The site considered here, on a cupin 2 conserved barrel domain-containing protein from Streptomycetaceae, poses a problem of mixed chemistry. Acidic and basic side chains lie among exposed backbone groups, glycine-containing loops and a partly hydrophobic helix, so a binder must cover nonpolar surface while giving polar groups partners in exchange for the water they lose. The binder is an antibody Fv, numbered sequentially along each chain. All structures are modelled, and every verdict on binding is a prediction drawn from them rather than a measurement.

Target sequence: MPKVSKQSATNVQEFGPVTDRREEMNGYTVEFVSFGADADLDGPLQSLPDGKCQCPHWGYVIAGRMRFVFADHEEVYEAGDAFYQPPGHRPYVDGGTELLQFSPTDALARTEQAIIDWMGRQQDGTP

Starting design: VH: QVQLQESGPGLVKPSQTLSLTCSFSGFSSKDPSATAGWIRQPSGKGLEWLAYILWDDDKLYNPSLKSRLTISKDTSKNQVSLKITSVTAADTAVYFCARKSFNFSEYWGQGTLVTVSS VL: DIQMTQSTSSLSASVGDRVTITCRASQRIGYGLAWYQQKPGKAVKLLIYYAKILASGVPSRFSGSGSGTDYTLTISSLQQEDFATYFCQQQYHNYRTFGQGTKLEIK

Modelled complex:
């Protein structure tokens, strides 16, 4: 079936205030991402080259606002914007933001592995 | 400290609607609920998830039971409720509610036994 | 739908033992797996999420491993309070299914 919606997505991941509803389609992962609070990836991304996400994203901001930091500039995306985010970015997303994005599955998996590994280093044994 | 308490009828007759309520207390404003939901366990058997409601009111239902289930929340009362229609003896179980916070903390209630019997 | 199989329903061990409990998914679930502990008269407790991340307040003797379809929960040095039933749950798909449970008993 060559379509997905928030309700039809078979994978729902929760990363703190971020809910990610996704489906793999033809080598890409399609995500409907909802932000229940302000969010960033500063901690997890520090283990990656240049401290930035290397996964490219194509997408559309359904609601809200986000800022992405690149090597030499920043971009602000708001509701109604379609976007391409090349490799080498750091996200800062306002709570209340909803977006649709498309990412190569392999590249997304590498960023997610870094996030999960970082979360594991922060767990238990922490006062 | 987060505490969850299930409240239910104890005994329900076949074909009736089973109604359950979960009340939450002790959560911090820094630790808002991300997800709340219901799980059940028939006597001597495993756990079966039933439904979750996400912070944005999106609902996830066990597909084998979806036609009989309704999950809802009342934010003003810090409650999440579940209805199961057309119950049979197969619905006899201990019913648990659970809550997951944005910080990945997850708490379950102690459970409430519901028996479906004539 | 995804079946979760805990092939061992009951396991006997002594305090101090290293214990391993296994769980197998009927299809790939990546890191979408959690482990829970259930004791009679007590609330169910989350131990591990994302297959390997220790939940807050859980002793460091618990650990999880695996990706893909085969997962393990390990208790490195069993304590008296660890005798309980352990469930895995896949959280990769919306139909979040549990394994049948493994009861850990005193030898």
């Amino acid at each position: 079936m060559p379509k997905v919606s928030k309700q039809s997505a078979t994978n729902v991941q929760e990363f703190g205030p971020v809910t990610d509803r996704r489906e793999e389609m033809n080598g890409y992962t399609v995500e409907f991402v909802s932000f229940g609070a302000d969010a960033d990836l500063d901690g997890p991304l520090q283990s990656l080259p240049d401290g930035k996400c290397q996964c490219p994203h194509w997408g559309y901001v359904i609601a809200g606002r986000m800022r992405f930091v690149f090597a030499d500039h920043e971009e602000v995306y708001e509701a109604g914007d379609a976007f391409y985010q090349p490799p080498g970015h750091r996200p800062y997303v306002d709570g209340g933001t909803e977006l649709l994005q498309f990412s190569p599955t392999d590249a997304l998996a590498r960023t997610e592995q870094a996030i999960i590994d970082w979360m594991g280093r922060q767990q238990d044994g922490t006062p | 400290q987060v505490q969850l308490q299930e409240s239910g009828p104890g005994l329900v007759k076949p074909s009736q609607t089973l109604s359950l309520t979960c009340s939450f207390s002790g959560f911090s404003s820094k630790d808002p609920s991300a997800t709340a939901g219901w799980i059940r366990q028939p006597s001597g058997k495993g756990l079966e998830w039933l439904a979750y409601i996400l912070w944005d009111d999106d609902k996830l239902y066990n597909p084998s039971l979806k036609s009989r289930l309704t999950i809802s929340k009342d934010t003003s009362k810090n409650q999440v409720s579940l209805k199961i229609t057309s119950v049979t003896a197969a619905d006899t179980a201990v019913y648990f509610c659970a809550r997951k916070s944005f910080n990945f903390s997850e708490y379950w209630g102690q459970g409430t036994l519901v028996t479906v019997s004539s | 739908d995804i079946q979760m199989t805990q092939s061992t329903s009951s396991l006997s061990a002594s305090v101090g033992d290293r214990v391993t409990i296994t769980c197998r998914a009927s299809q790939r679930i990546g890191y979408g797996l959690a482990w829970y502990q259930q004791k009679p008269g007590k609330a169910v407790k989350l131990l591990i999420y994302y297959a390997k991340i220790l939940a807050s307040g859980v002793p460091s003797r618990f650990s999880g491993s695996g990706s893909g379809t085969d997962y393990t929960l390990t208790i490195s040095s069993l304590q008296q309070e660890d005798f309980a039933t352990y469930f895995c749950q896949q959280q990769y798909h919306n139909y979040r299914t549990f394994g049948q449970g493994t009861k850990l008993e005193i030898k």

At the start, heavy Lys100 pairs with target Glu14, heavy Asp56 and Asp58 face a basic patch, and heavy-chain aromatic rings cover the surface around target Gly16 and Gly36. The light chain meets the helix spanning target Gln113 to Gln123 and follows the segment from Ala9 to Val12.

## Trial 1: light 52 and 93

With asparagine in place of both light Lys52 and light His93, the variant matches the starting design in silico. Position 52 gives up its salt bridge with target Asp117 and only grazes Ile116, while position 93 still rests on target Thr10. Nearby, light Tyr31 shifts from target Gln113 to Glu112, and light Tyr50 reaches target Ile116. The salt bridge appears dispensable, although these adjustments may compensate for it. The starting design remains the current lead.

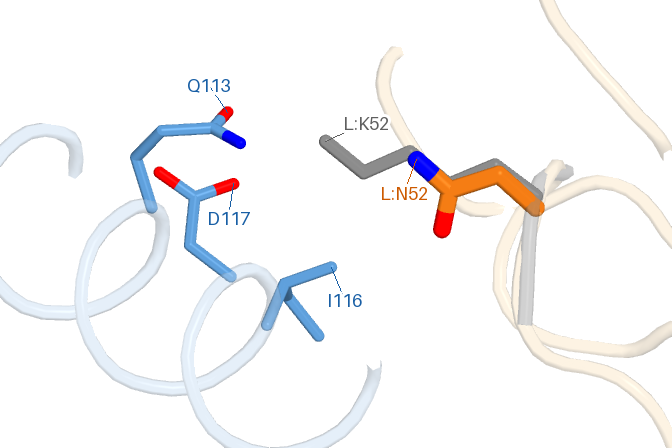
Asparagine (orange) in place of light Lys52 (gray), with target Gln113, Ile116 and Asp117 in blue. Only one of the repeated predictions is pictured each time, with dashes for its possible hydrogen bonds; the text goes by what most predictions agree on, which may be fewer bonds.

## Trial 2: heavy 55

Phenylalanine in place of heavy Trp55 outperforms the current lead in silico. The smaller CDR-H2 ring still lies against target Ser34, Phe35 and Gly36, but cannot make the indole's hydrogen bond to Thr19. Elsewhere, light Tyr49 gains contact with target Met119 and heavy Phe104 loses contact with target Glu14. Fit may matter more here than the hydrogen bond. The change is carried forward.

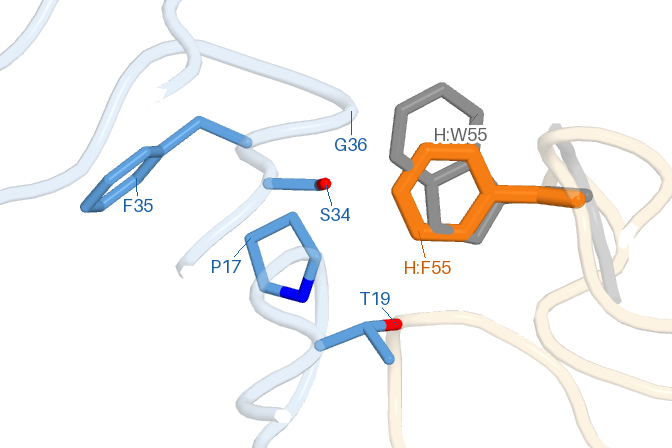
Phenylalanine in place of heavy Trp55, beside target Thr19, Ser34, Phe35 and Gly36.

## Trial 3: light 96

Given leucine in place of light Arg96, the design underperforms in silico. Arginine donates a hydrogen bond to the backbone of target Val12, whereas the shorter, nonpolar leucine finds no lasting contact. Light Asn94 picks up a bond to that backbone, apparently without making good the loss, and arginine stays.

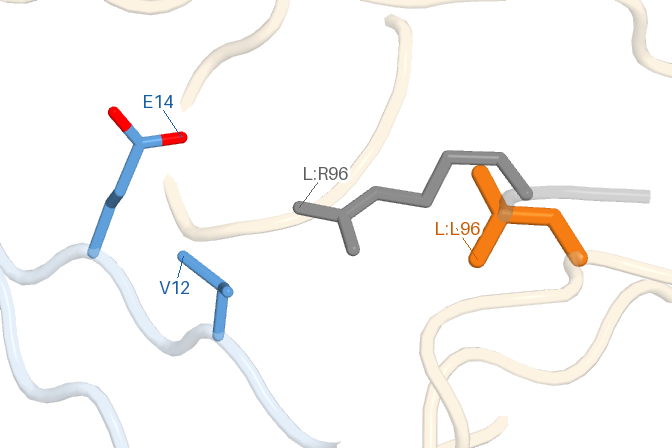
Leucine in place of light Arg96, with target Val12 and Glu14.

## Trial 4: heavy 102

Tyrosine in place of heavy Phe102 underperforms the current lead in silico. This CDR-H3 ring continues to cover target Gly16, Pro17 and Gly36 and now reaches Ala37, so the contacts do not explain the decline. One possibility is that the hydroxyl sheds water without finding a partner. The change is dropped.

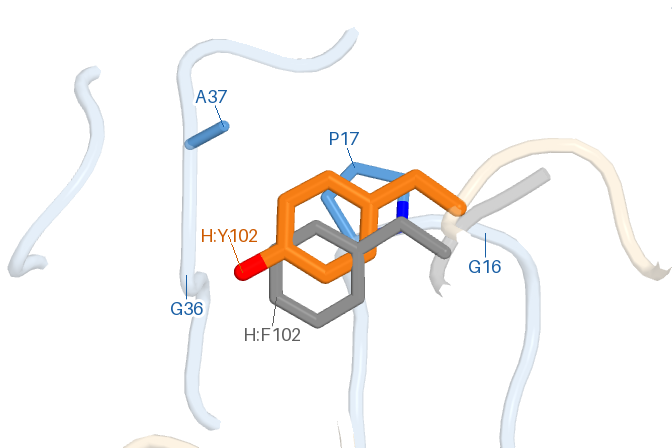
Tyrosine in place of heavy Phe102, near target Gly16, Pro17, Gly36 and Ala37.

## Trial 5: heavy 56 and 60

A variant with asparagine in place of heavy Asp56 and phenylalanine in place of heavy Leu60 underperforms in silico by a wide margin. Neutralizing position 56 removes its salt bridges with target Lys6 and Arg21. The new ring settles against target Val12 and Arg21, where leucine had no consistent contact, and light Arg96 loses its bond to the Val12 backbone. Lost charge pairing is a plausible cause, but the bulkier ring may contribute. Neither change is kept.

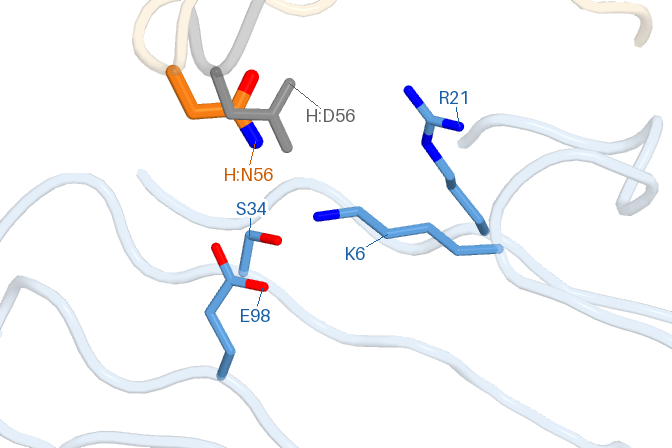
Asparagine in place of heavy Asp56, with target Lys6, Arg21, Ser34 and Glu98.

## Trial 6: heavy 102

In silico, threonine in place of heavy Phe102 greatly underperforms the current lead. The ring's spread over target Gly16, Pro17 and Gly36 shrinks to a faint touch on Gly16, and heavy Asp56 loses its salt bridge with target Lys6. Glycine and proline offer a surface suited to a flat ring, which a short, branched side chain probably cannot cover. Phenylalanine is retained.

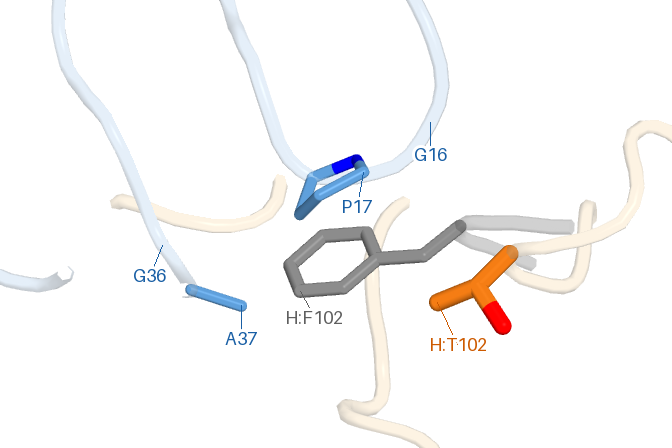
Threonine in place of heavy Phe102, with target Gly16, Pro17, Gly36 and Ala37.

## Trial 7: heavy 35 and light 52

Together, serine in place of heavy Thr35 and isoleucine in place of light Lys52 outperform the current lead in silico. Threonine, though hydrogen-bonded to target Glu14 at the start, merely rests against it in the current lead; serine makes that bond. Isoleucine exchanges the salt bridge with target Asp117 for nonpolar contact with Ile116. Either change could account for the gain, and both are carried forward.

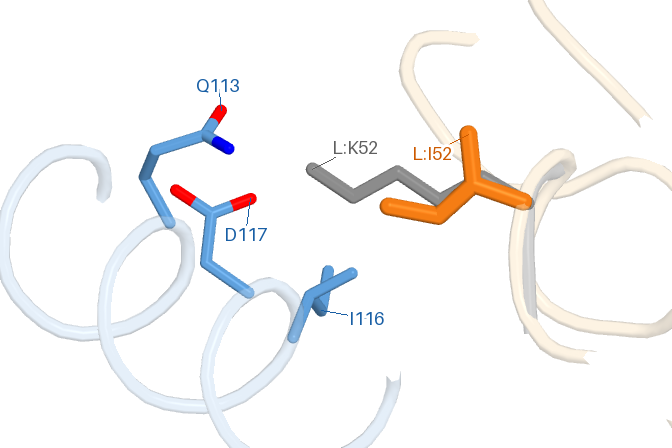
Isoleucine in place of light Lys52, beside target Gln113, Ile116 and Asp117.

## Trial 8: light 93

Asparagine in place of light His93, now tried alone, comes out level with the current lead in silico. Its contact with target Thr10 becomes marginal, light Asn94 loosens its hold on target Ala9 and Thr10, and heavy Leu54 parts from target Glu14. These losses carry no evident cost, but histidine stays.

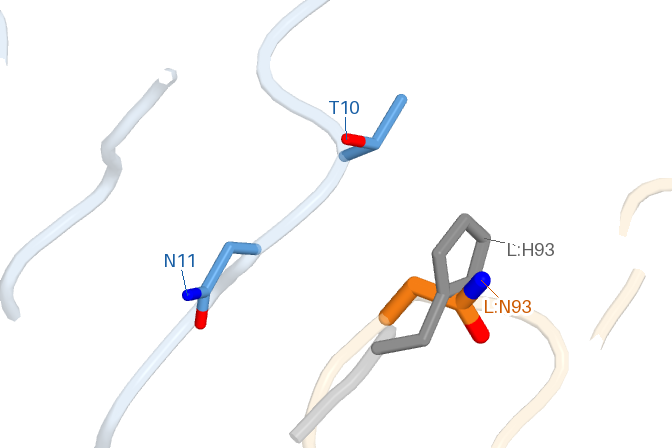
Asparagine in place of light His93, with target Thr10 and Asn11.

## Trial 9: light 94

With lysine in place of light Asn94, the design strongly outperforms the current lead in silico. Lysine preserves the hydrogen bonds to the backbone of target Ala9 and Thr10 and the packing against Thr10 and Val12, and adds a bond to the backbone of Gln7. Light Tyr92 also gains a hydrogen bond to target Asn11, a main-chain bond with Val12 and contact with Gln13, while light His93 leaves target Thr10. The longer side chain may reach a carbonyl beyond asparagine's range and so help align CDR-L3 with the target strand. This variant becomes the current lead.

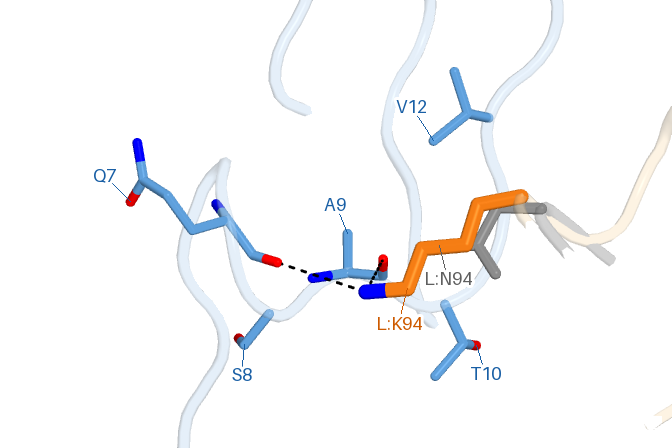
Lysine in place of light Asn94, alongside target Gln7, Ala9, Thr10 and Val12.

## Trial 10: light 92

Leucine in place of light Tyr92 makes little difference in silico. The hydrogen bond to target Asn11 disappears, as does light Ile53's contact with target Gln123, but leucine still lies against Asn11 and Gln13 and pairs its backbone with Val12. Neither ring nor hydroxyl seems essential. The current lead stands.

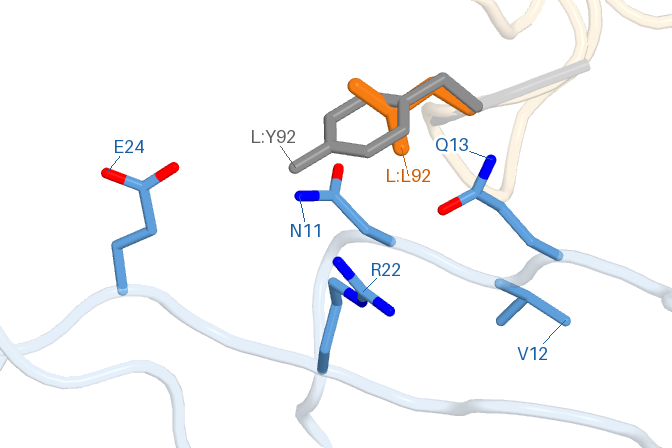
Leucine in place of light Tyr92, near target Asn11, Val12 and Gln13.

## Trial 11: light 31

Serine in place of light Tyr31 performs on a par with the current lead in silico. Tyrosine leans on target Gln113 and Ile116, which serine hardly reaches, while light Ile52 gains contact with target Asp117. This CDR-L1 packing probably contributes little. The change is not adopted.

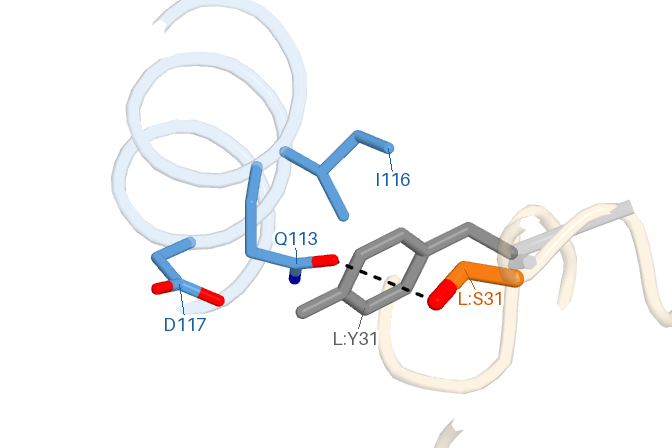
Serine in place of light Tyr31, with target Gln113, Ile116 and Asp117.

## Trial 12: light 53

With leucine in place of light Ile53, performance in silico is essentially unchanged. The isomer keeps contact with target Met119 and Gln123 and adds Ile116, and the backbone of light Leu54 bonds to target Gln123. The helix seems to accept either shape, and the extra contacts bring no clear benefit. Isoleucine remains.

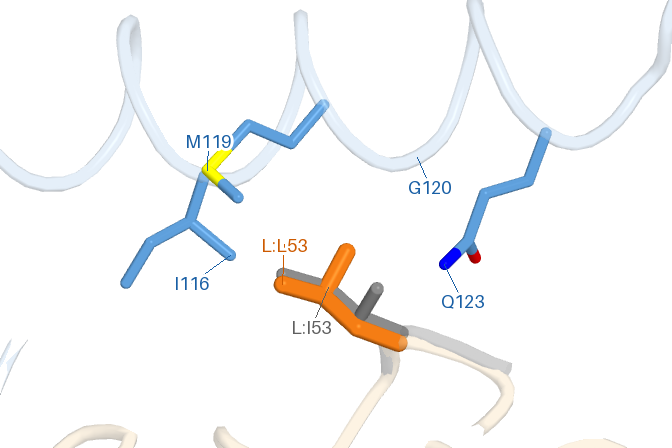
Leucine in place of light Ile53, beside target Ile116, Met119, Gly120 and Gln123.

## Trial 13: heavy 101

Threonine in place of heavy Ser101 ties with the current lead in silico. Serine has no persistent target contact, and threonine only brushes target Gly16. Light Tyr92 loses its hydrogen bond to target Asn11, again suggesting that this bond matters little. Serine is kept.

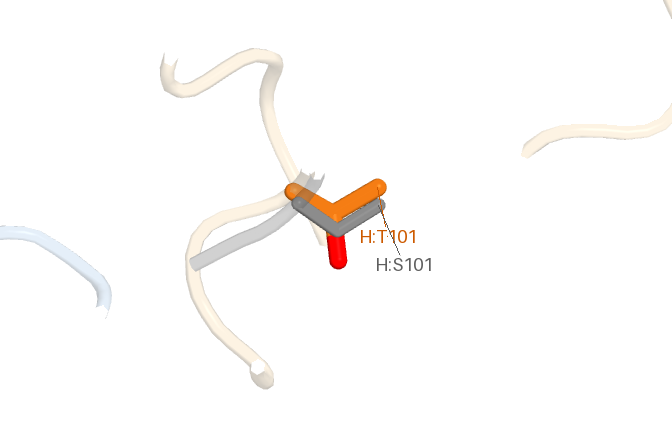
Threonine in place of heavy Ser101, with no target residue near enough to be drawn.

## Trial 14: light 31

Phenylalanine in place of light Tyr31 neither outperforms nor underperforms the current lead in silico. Both rings sit against target Gln113 and Ile116, and the result agrees with the tolerance of serine here. The change is set aside.

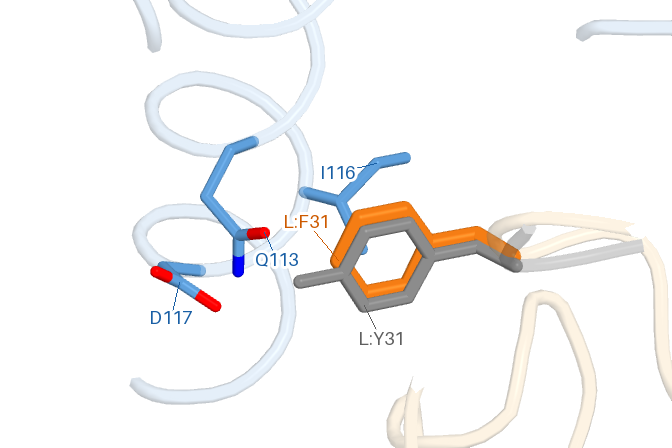
Phenylalanine in place of light Tyr31, with target Gln113, Ile116 and Asp117.

## The resulting interface

The best design is the lead from trial 9, which far outperforms the start in silico. It carries serine in place of heavy Thr35, phenylalanine in place of heavy Trp55, isoleucine in place of light Lys52 and lysine in place of light Asn94.

Final design: VH: QVQLQESGPGLVKPSQTLSLTCSFSGFSSKDPSASAGWIRQPSGKGLEWLAYILFDDDKLYNPSLKSRLTISKDTSKNQVSLKITSVTAADTAVYFCARKSFNFSEYWGQGTLVTVSS VL: DIQMTQSTSSLSASVGDRVTITCRASQRIGYGLAWYQQKPGKAVKLLIYYAIILASGVPSRFSGSGSGTDYTLTISSLQQEDFATYFCQQQYHKYRTFGQGTKLEIK

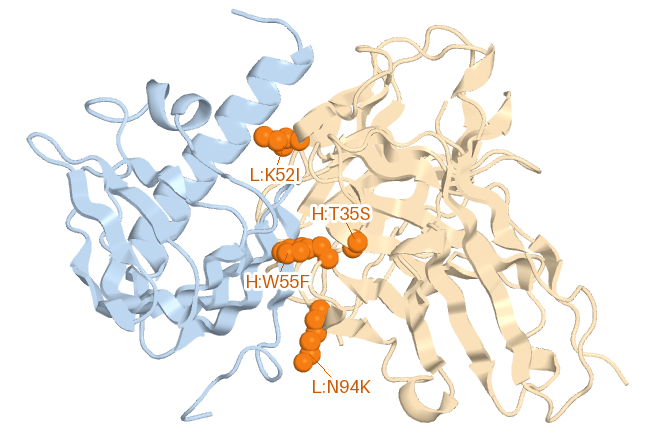
The final complex, with the target pale blue, the binder pale orange and the side chains that differ from the start as orange spheres.

The predictions favor phenylalanine at heavy 55 and 102, over the target surface around Gly36 and Pro17. They also favor long, basic hydrogen-bond donors in CDR-L3, with light Lys94 and Arg96 reaching the target backbone between Gln7 and Val12. In the final model, target Glu14 is held by heavy Ser35, heavy Lys100 and light Arg96, while heavy Asp56 and Asp58 answer the basic patch of target Lys6 and Arg21, and heavy Phe104 covers target Phe15 and Met119. Of these, heavy 58, 100 and 104 are never varied. Along the helix, aliphatic side chains suit light 52 and 53, although light Ile52 is favored only in company with heavy Ser35. Light 31, 92 and 93 and heavy 101 tolerate the changes tried.

The predictions disfavor shrinking or hydroxylating the ring at heavy 102, putting leucine at light 96, and neutralizing heavy 56 while enlarging heavy 60. Added contact alone does not reliably improve predicted binding, which appears to depend on well-fitted rings, paired charges and donors that reach the target's exposed backbone.